# Side-chain replacements in a nanobody against ArsD

The target was the arsenite efflux transporter metallochaperone ArsD, from Eubacteriales.

Target sequence: MKIEIFEPTMCCSTGICGPSVDEKLVKISEDIEILKDEFKGLTIERYQPQTHAMKFMSNMDVGKLVRENGQQILPITVLDGKVIKSGAYPSLEELKSNLRGE

Starting nanobody, numbered sequentially along the chain: EVQVVESGGGLVQPGGSLRLSCAASGFTESFSNYNIAWYRQAPGNQHERVAIIAVLGIYNYRDSVKGRFTISRDNAKNTGYLQMNSLKSEDTAVYYCATTASPDGPPSRVIVYWGQGTQVTVSS

Modelled complex:
């Protein structure tokens, strides 16, 4: 199973820089580590447009969503080629539910 | 050979506006696959990214310039732009345009093309 997270462009590479911290970015990073421990063989990749241009350009569903809705539709989460969430990071429970086929 | 040339810098009063251009040439791939980022450096400081526009027109800004600066691109002209409004003395710096491509396949050559810089001075 493979999760691909298409993220917005960040002015700081980690999104955790300067005096303020984006708690959503901390949360998704923590949730990813929990998922890797619980789901053996799970691959999770995170893409930003400035470092993974060809991932964005080659995914027709992601490209269509961005063109039609604007960049606010990011992040977009893809499980095994199927978009499962857009506009926000999925919660840990949403991710577990999708990975269990629920 | 890939070349990047910045232009449009100058001396302006606080509250003024400037439009920087980043003319790129010599690419072997479509310009639309390249990122355009603007960096600035004031004397004694490190380079800081001010704005970036990537594939699909996806952009972001440094918090200190949000609402004042607008990044854009014209892929047909191989040119990026930075519209700077409501300029402040702390915006005084040399502004650099950087372009990068990330070819499809294994991570290999991420080539960064920098310009020579254009001076922006905000002073009364």
């Amino acid at each position: 199973m493979k999760i691909e997270i298409f993220e917005p462009t960040m002015c700081c590479s980690t999104g955790i820089c300067g005096p303020s911290v984006d708690e959503k970015l901390v949360k998704i990073s923590e949730d990813i580590e929990i998922l890797k421990d619980e789901f053996k063989g799970l691959t999770i990749e995170r893409y930003q447009p400035q470092t993974h241009a060809m991932k964005f350009m080659s995914n027709m569903d992601v490209g269509k969503l961005v063109r039609e809705n604007g960049q606010q539709i990011l992040p977009i989460t893809v499980l095994d080629g199927k978009v499962i969430k857009s506009g926000a990071y999925p919660s840990l429970e949403e991710l577990k539910s999708n990975l269990r086929g629920e | 050979e890939v070349q990047v040339v910045e232009s449009g810098g100058g001396l302006v009063q606080p509250g003024g506006s400037l439009r920087l251009s980043c003319a790129a040439s010599g690419f072997t791939e479509s310009f639309s696959n390249y990122n355009i980022a603007w960096y600035r450096q004031a004397p004694g400081n490190q380079h800081e990214r001010v704005a970036i526009i990537a594939v699909l027109g996806i952009y972001n800004y440094r918090d200190s310039v949000k609402g004042r600066f607008t990044i854009s691109r014209d892929n047909a002209k191989n040119t990026g732009y930075l519209q700077m409004n409501s300029l402040k003395s702390e915006d005084t710096a040399v502004y650099y345009c950087a372009t990068t491509a990330s070819p499809d396949g294994p991570p290999s050559r991420v080539i960064v093309y920098w310009g020579q810089g254009t001076q922006v001075t905000v002073s009364s």

All structures and binding effects described here were computed, and none was measured.

## CDR2 and the target surface from P49 to L74

The first candidate carried I58->M in the binder's CDR2, where isoleucine lay against target residues P49, F56, V66, Q71 and L74. The replacement was predicted to weaken binding, so the starting design remained the incumbent, the best design so far. The variant could not be placed reliably on the target. A compact, branched side chain probably suited this largely nonpolar patch better than flexible methionine.

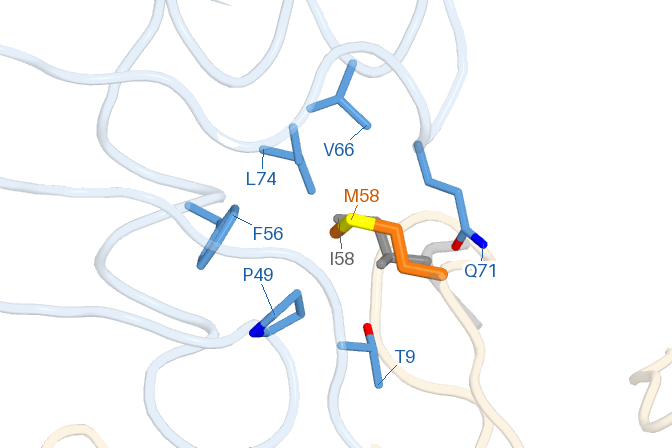
I58->M, with the old side chain in gray, the new one in orange and target residues T9, P49, F56, V66, Q71 and L74 in blue. Here and below, any dashes link polar atoms that lie close in one sampled model; the text counts only contacts that most of the models share.

Next came Y59->H, at a binder residue that touched target Q71 and hydrogen-bonded to it through its own backbone. The change was predicted to be neutral and was not kept. Histidine preserved those contacts and added a hydrogen bond to Q71. Elsewhere, binder V55 gained target F56, while binder R49 and I52 lost target C11 and T9, respectively, so gains and losses may have cancelled.

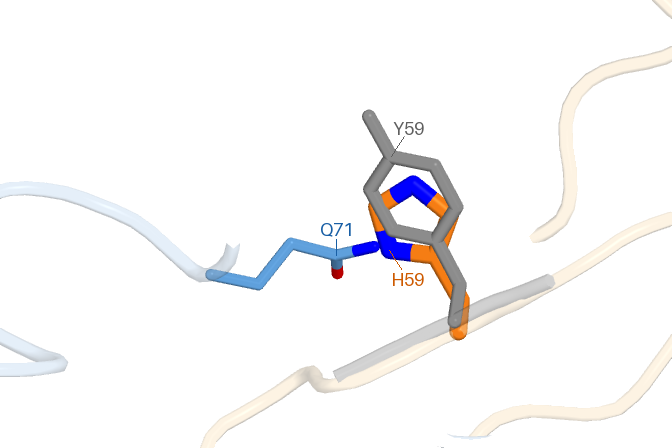
Y59->H beside target Q71.

Binder A54, which rested against target P49 and Q50, was the site of A54->Y. This candidate was predicted to be severely damaging, and the incumbent stood. No dependable model of the complex emerged, though a plausible inference is that an aromatic ring could not fit where a methyl group had been.

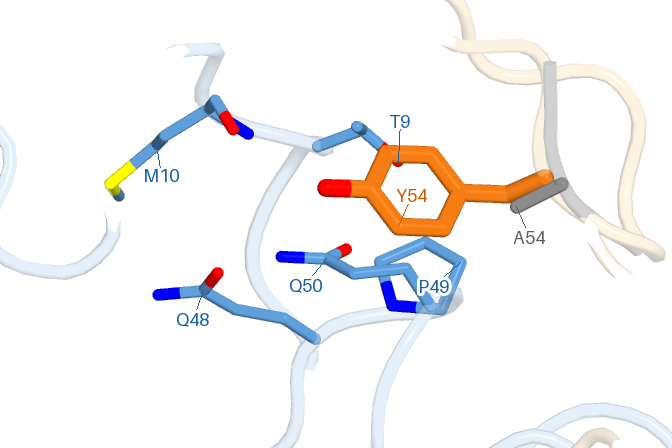
A54->Y laid onto the earlier design's pose, with target T9, M10, Q48, P49 and Q50.

## CDR1 and the target's helical methionines

The replacement S32->E altered a CDR1 serine that had no consistent contact with the target. It was predicted to be beneficial, and this candidate became the incumbent. Glutamate reached target M57. Since methionine is uncharged, the gain may have come from the longer side chain rather than its charge.

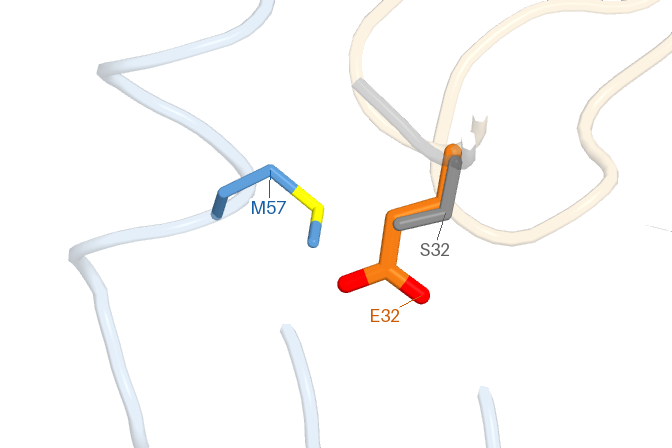
S32->E beside target M57.

The neighboring binder residue, N33, only grazed target A53, M54 and M57 before the replacement N33->F. Phenylalanine was predicted to strengthen binding and was carried forward with E32. Its ring settled against target M54 and M57, and binder P106 also gained contact with M54. Methionine's pliable, sulfur-containing side chain associates well with aromatic rings, which likely explains the preference.

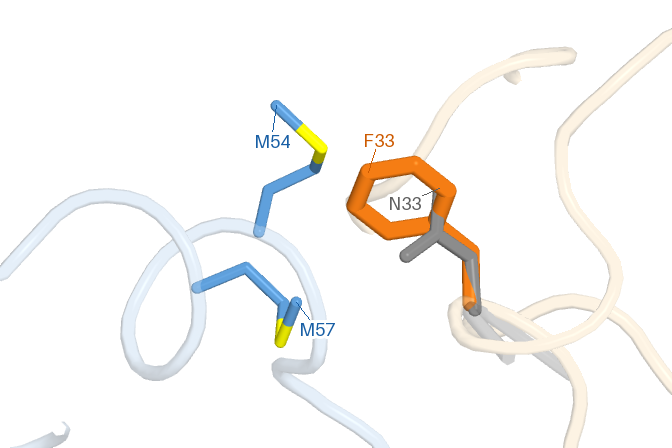
N33->F with target M54 and M57.

## CDR2 across the target's loops and helices

One candidate combined I52->H and N60->Y. Binder I52 had touched target Q50, while binder N60 had contacted target T9 and C11 and hydrogen-bonded to the T9 backbone. The pair was predicted to be strongly deleterious and was dropped. Histidine left Q50 and hydrogen-bonded to T9, and tyrosine lay against target M10 and C11 without the old backbone bond. Binder I58 gained T9, but in CDR3, S102 lost its hold on target A53 and P103 lost target T51. These distant losses suggested a shift of the whole binder, attributable to neither replacement alone.

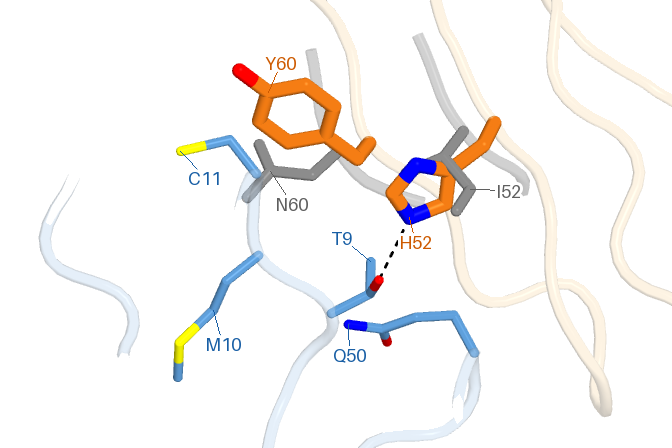
I52->H and N60->Y with target T9, M10, C11 and Q50.

With L56->I, a binder leucine touching target F56, M57 and V66 was exchanged for its isomer. Binding was predicted to weaken greatly, so leucine stayed. Isoleucine retained only V66, and binder S102 lost its hydrogen bonds to the backbone of target T51 and H52. Branching closer to the main chain probably kept the side chain from spanning the patch, despite its similar hydrophobicity.

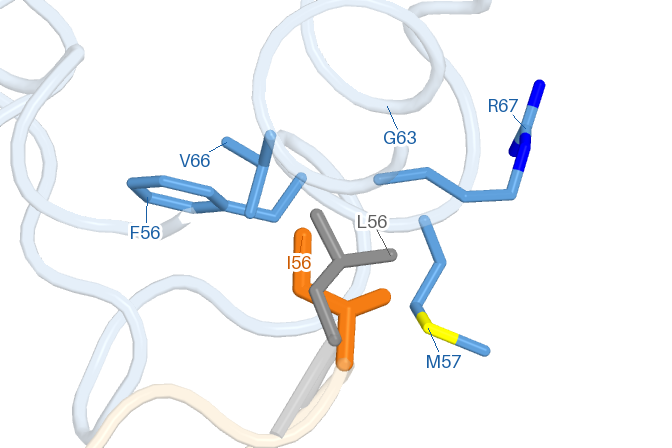
L56->I with target F56, M57, G63, V66 and R67.

The same leucine was changed in a candidate pairing L56->W with I58->M, at the isoleucine that contacted target P49, F56, V66, Q71 and L74. Together they were predicted to be damaging, and neither was retained. Tryptophan kept leucine's partners and added target G63, but methionine missed V66 and L74, and binder P106 lost target M54. Given its earlier result alone, methionine may have contributed to the loss, while the effect of tryptophan remained unresolved.

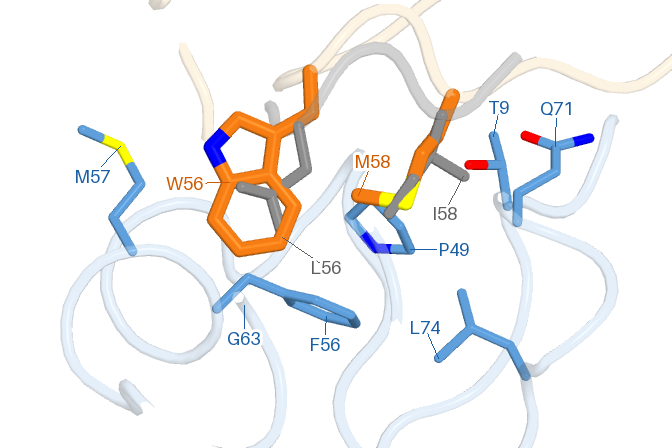
L56->W and I58->M with target T9, P49, F56, M57, G63, Q71 and L74.

Another candidate joined A54->L, beside target P49 and Q50, with S102->A in CDR3, where serine had hydrogen-bonded to the backbone of target T51, H52 and A53. It was predicted to be deleterious, leaving the incumbent in place. Leucine added target T9 to alanine's contacts, whereas binder A102, lacking a hydroxyl, merely brushed Q50 and A53. Binder N60 gained a hydrogen bond to the target M10 backbone, but binder R49 lost its bond to target C11, and binder N35 and I52 no longer pressed against Q50. Crowding, lost hydrogen bonds or both could have been responsible.

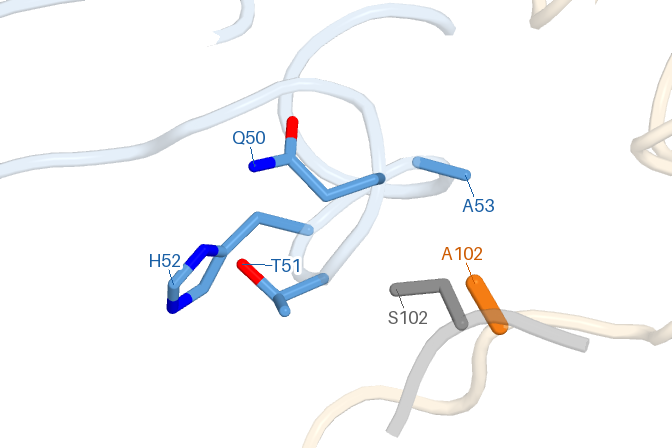
S102->A with target Q50, T51, H52 and A53.

The pair A54->S and I58->P again changed the binder alanine next to target P49 and Q50 and the isoleucine on the patch around target F56. It was predicted to weaken binding sharply and was set aside. The modelled placement was too uncertain to show contacts. Proline may have distorted CDR2, and serine may have put a hydroxyl in a tight space, but their effects could not be separated.

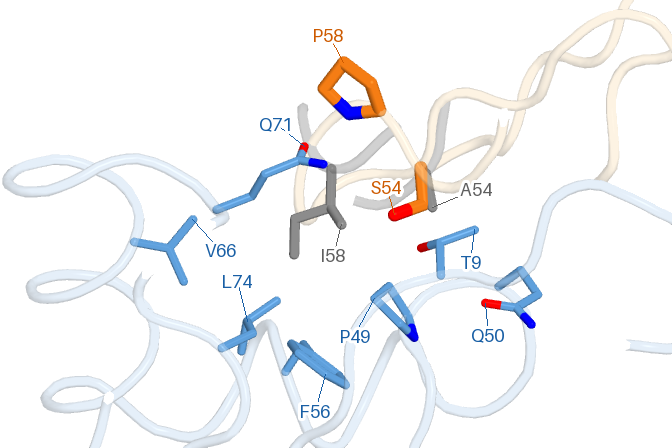
A54->S and I58->P laid onto the earlier design's pose, with target T9, P49, Q50, F56, V66, Q71 and L74.

## CDR1 and CDR3 around target M54

The replacements F33->W and G105->Y were made together. Binder F33 had contacted target M54 and M57, while binder G105 had scarcely reached M54. This candidate was predicted to be advantageous and became the incumbent. Tryptophan held both methionines and added target A53, and tyrosine lay against M54. Broader aromatic coverage of this nonpolar surface was the likely reason, although neither replacement was tested alone.

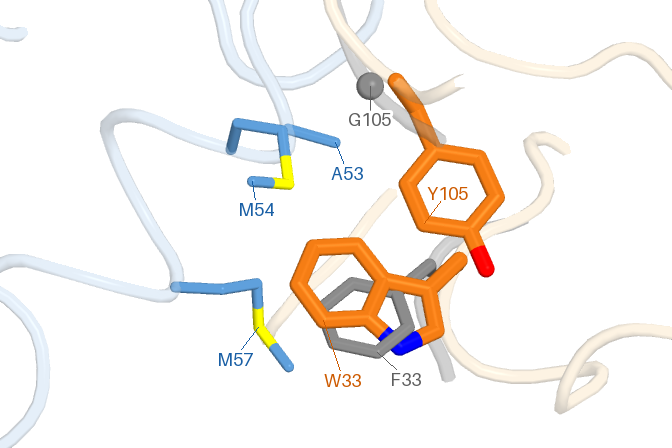
F33->W and G105->Y with target A53, M54 and M57.

In that incumbent, binder D104 touched target H52 and M54 and hydrogen-bonded to the backbone of target A53, M54 and K55. The replacement D104->Y was predicted to be deleterious, and aspartate was kept. Tyrosine found no lasting partner, and binder S102 lost its bonds to target T51 and H52. Aspartate often accepts hydrogen bonds from exposed backbone amides at the start of a helix, and it probably anchored CDR3 that way here.

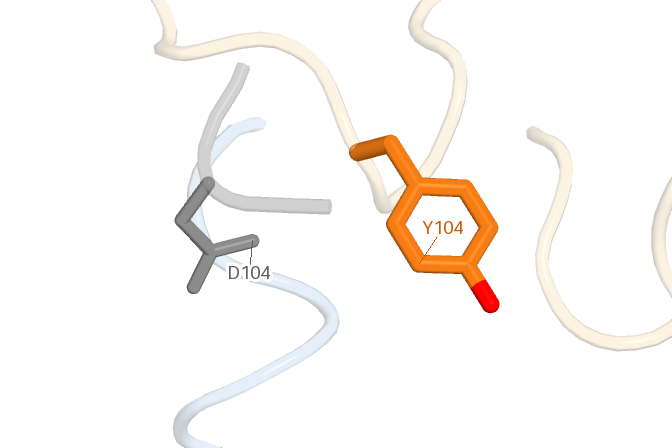
D104->Y, with the old binder laid onto the new pose.

## CDR2 near target C11 and Q50

The candidate Y61->L changed a binder tyrosine that had only glancing contact with target C11. It was predicted to be tolerated, with no gain to displace the incumbent. Leucine was just as marginal to C11, suggesting that this position contributed little to the interface.

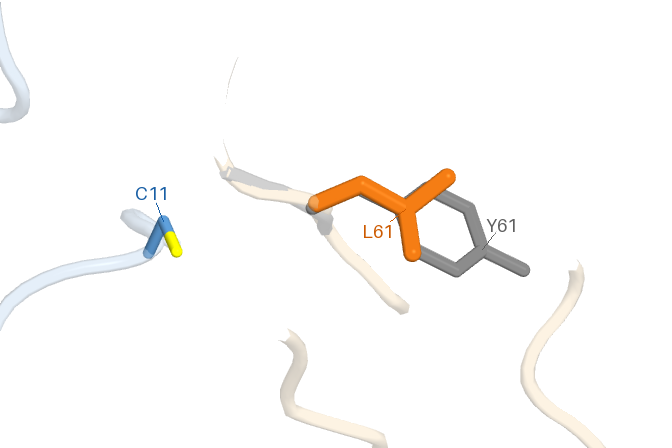
Y61->L near target C11.

The replacement I52->V shortened the binder isoleucine that touched target Q50. Valine was predicted to weaken binding and was not adopted. It contacted target T9 instead of Q50, as histidine had at this position, so reaching Q50 appeared to matter more than touching T9.

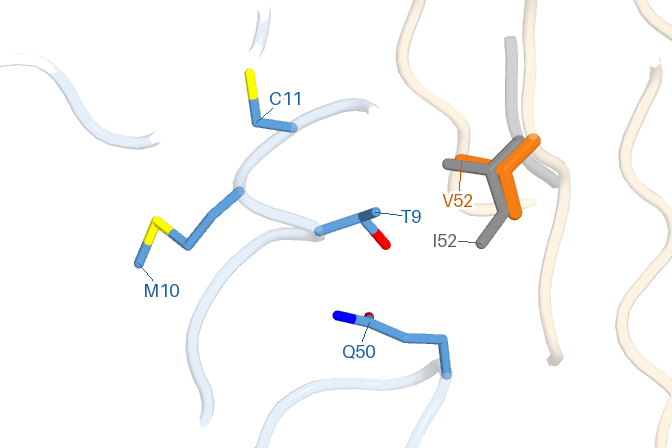
I52->V with target T9, M10, C11 and Q50.

## Binder loops facing target T51 to M54 and Q71

In S102->K, lysine took the place of the CDR3 serine bonded to the backbone of target T51, H52 and A53. The effect was predicted to be damaging, and serine remained. Lysine made no stable contact. Binder P103 also lost T51, binder D104 lost its bond to A53, and binder Y105 lost target M54. A long, charged side chain probably could not sit so close to the target backbone and displaced its neighbors.

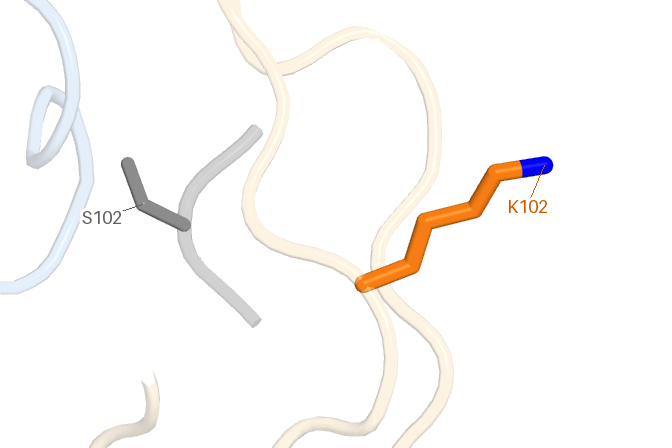
S102->K, with the old binder laid onto the new pose.

The replacement G57->Y put a ring on a CDR2 glycine that only skimmed target Q71. It was predicted to be neutral, and the incumbent was unchanged. Tyrosine likewise hardly met Q71, so its added bulk presumably lay outside the interface.

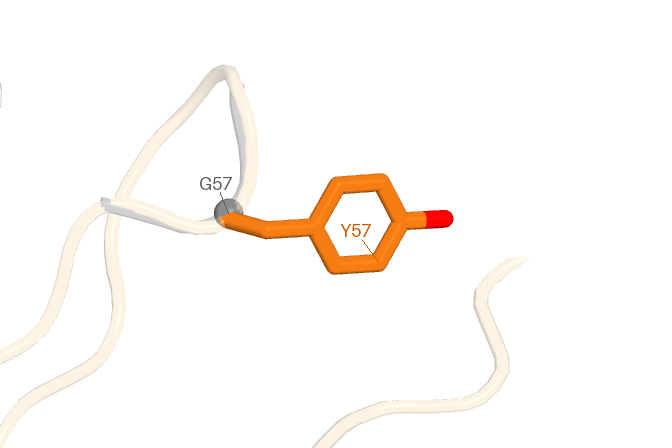
G57->Y, with no target residue close enough to be drawn.

Binder P106, which leaned on target M54, was exchanged in P106->E. This candidate was predicted to be deleterious and was not carried forward. Glutamate had no persistent target contact, and binder S102 lost its bonds to target H52 and A53. Proline may have supplied both a nonpolar surface and the rigidity that held CDR3 in position.

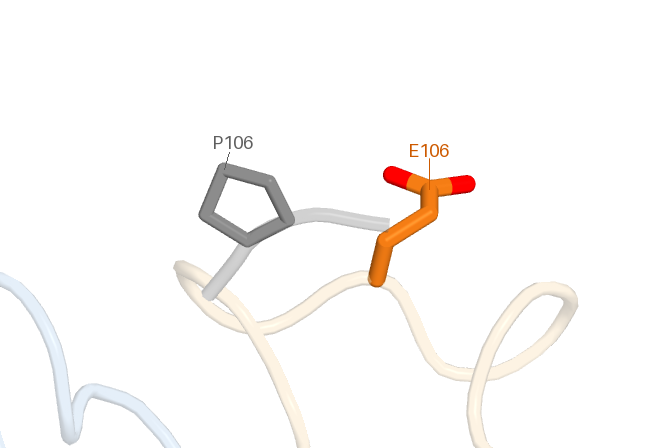
P106->E, with the old binder laid onto the new pose.

## The interface as a whole

The best design of the series differed from the start by S32->E, N33->W and G105->Y. It was predicted to bind far more strongly than the starting nanobody, and its interface was modelled with confidence.

Final sequence: EVQVVESGGGLVQPGGSLRLSCAASGFTESFEWYNIAWYRQAPGNQHERVAIIAVLGIYNYRDSVKGRFTISRDNAKNTGYLQMNSLKSEDTAVYYCATTASPDYPPSRVIVYWGQGTQVTVSS

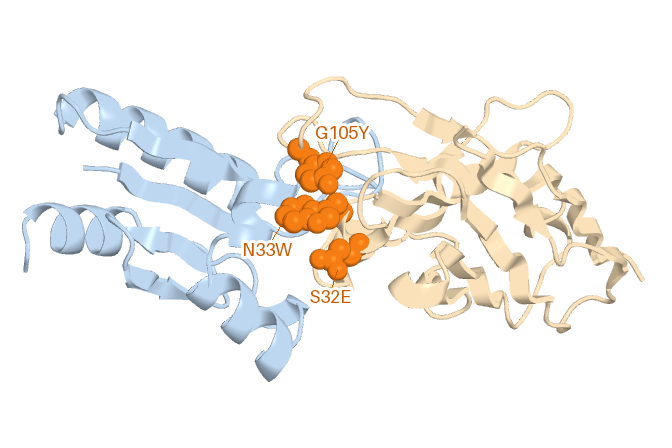
The final complex, with the target in pale blue, the binder in pale orange and the side chains that differ from the start as orange spheres.

The predictions favored a binder that covered target M54 and M57, using an aromatic residue at position 33, best as tryptophan together with Y105, flanked by E32 and P106. In CDR2 they favored particular aliphatic shapes: leucine at 56 and isoleucine at 58 for the patch around target F56 and V66, with isoleucine at 52 and a small alanine at 54 against target Q50. In CDR3 they favored the short polar side chains of S102 and D104, hydrogen-bonded to the target backbone from T51 to K55.

The changes tried at binder positions 57, 59 and 61 made little predicted difference. The predictions argued against bulk at binder position 54, large replacements at 102 or 104, glutamate at 106, and even conservative changes of shape at 52, 56 and 58.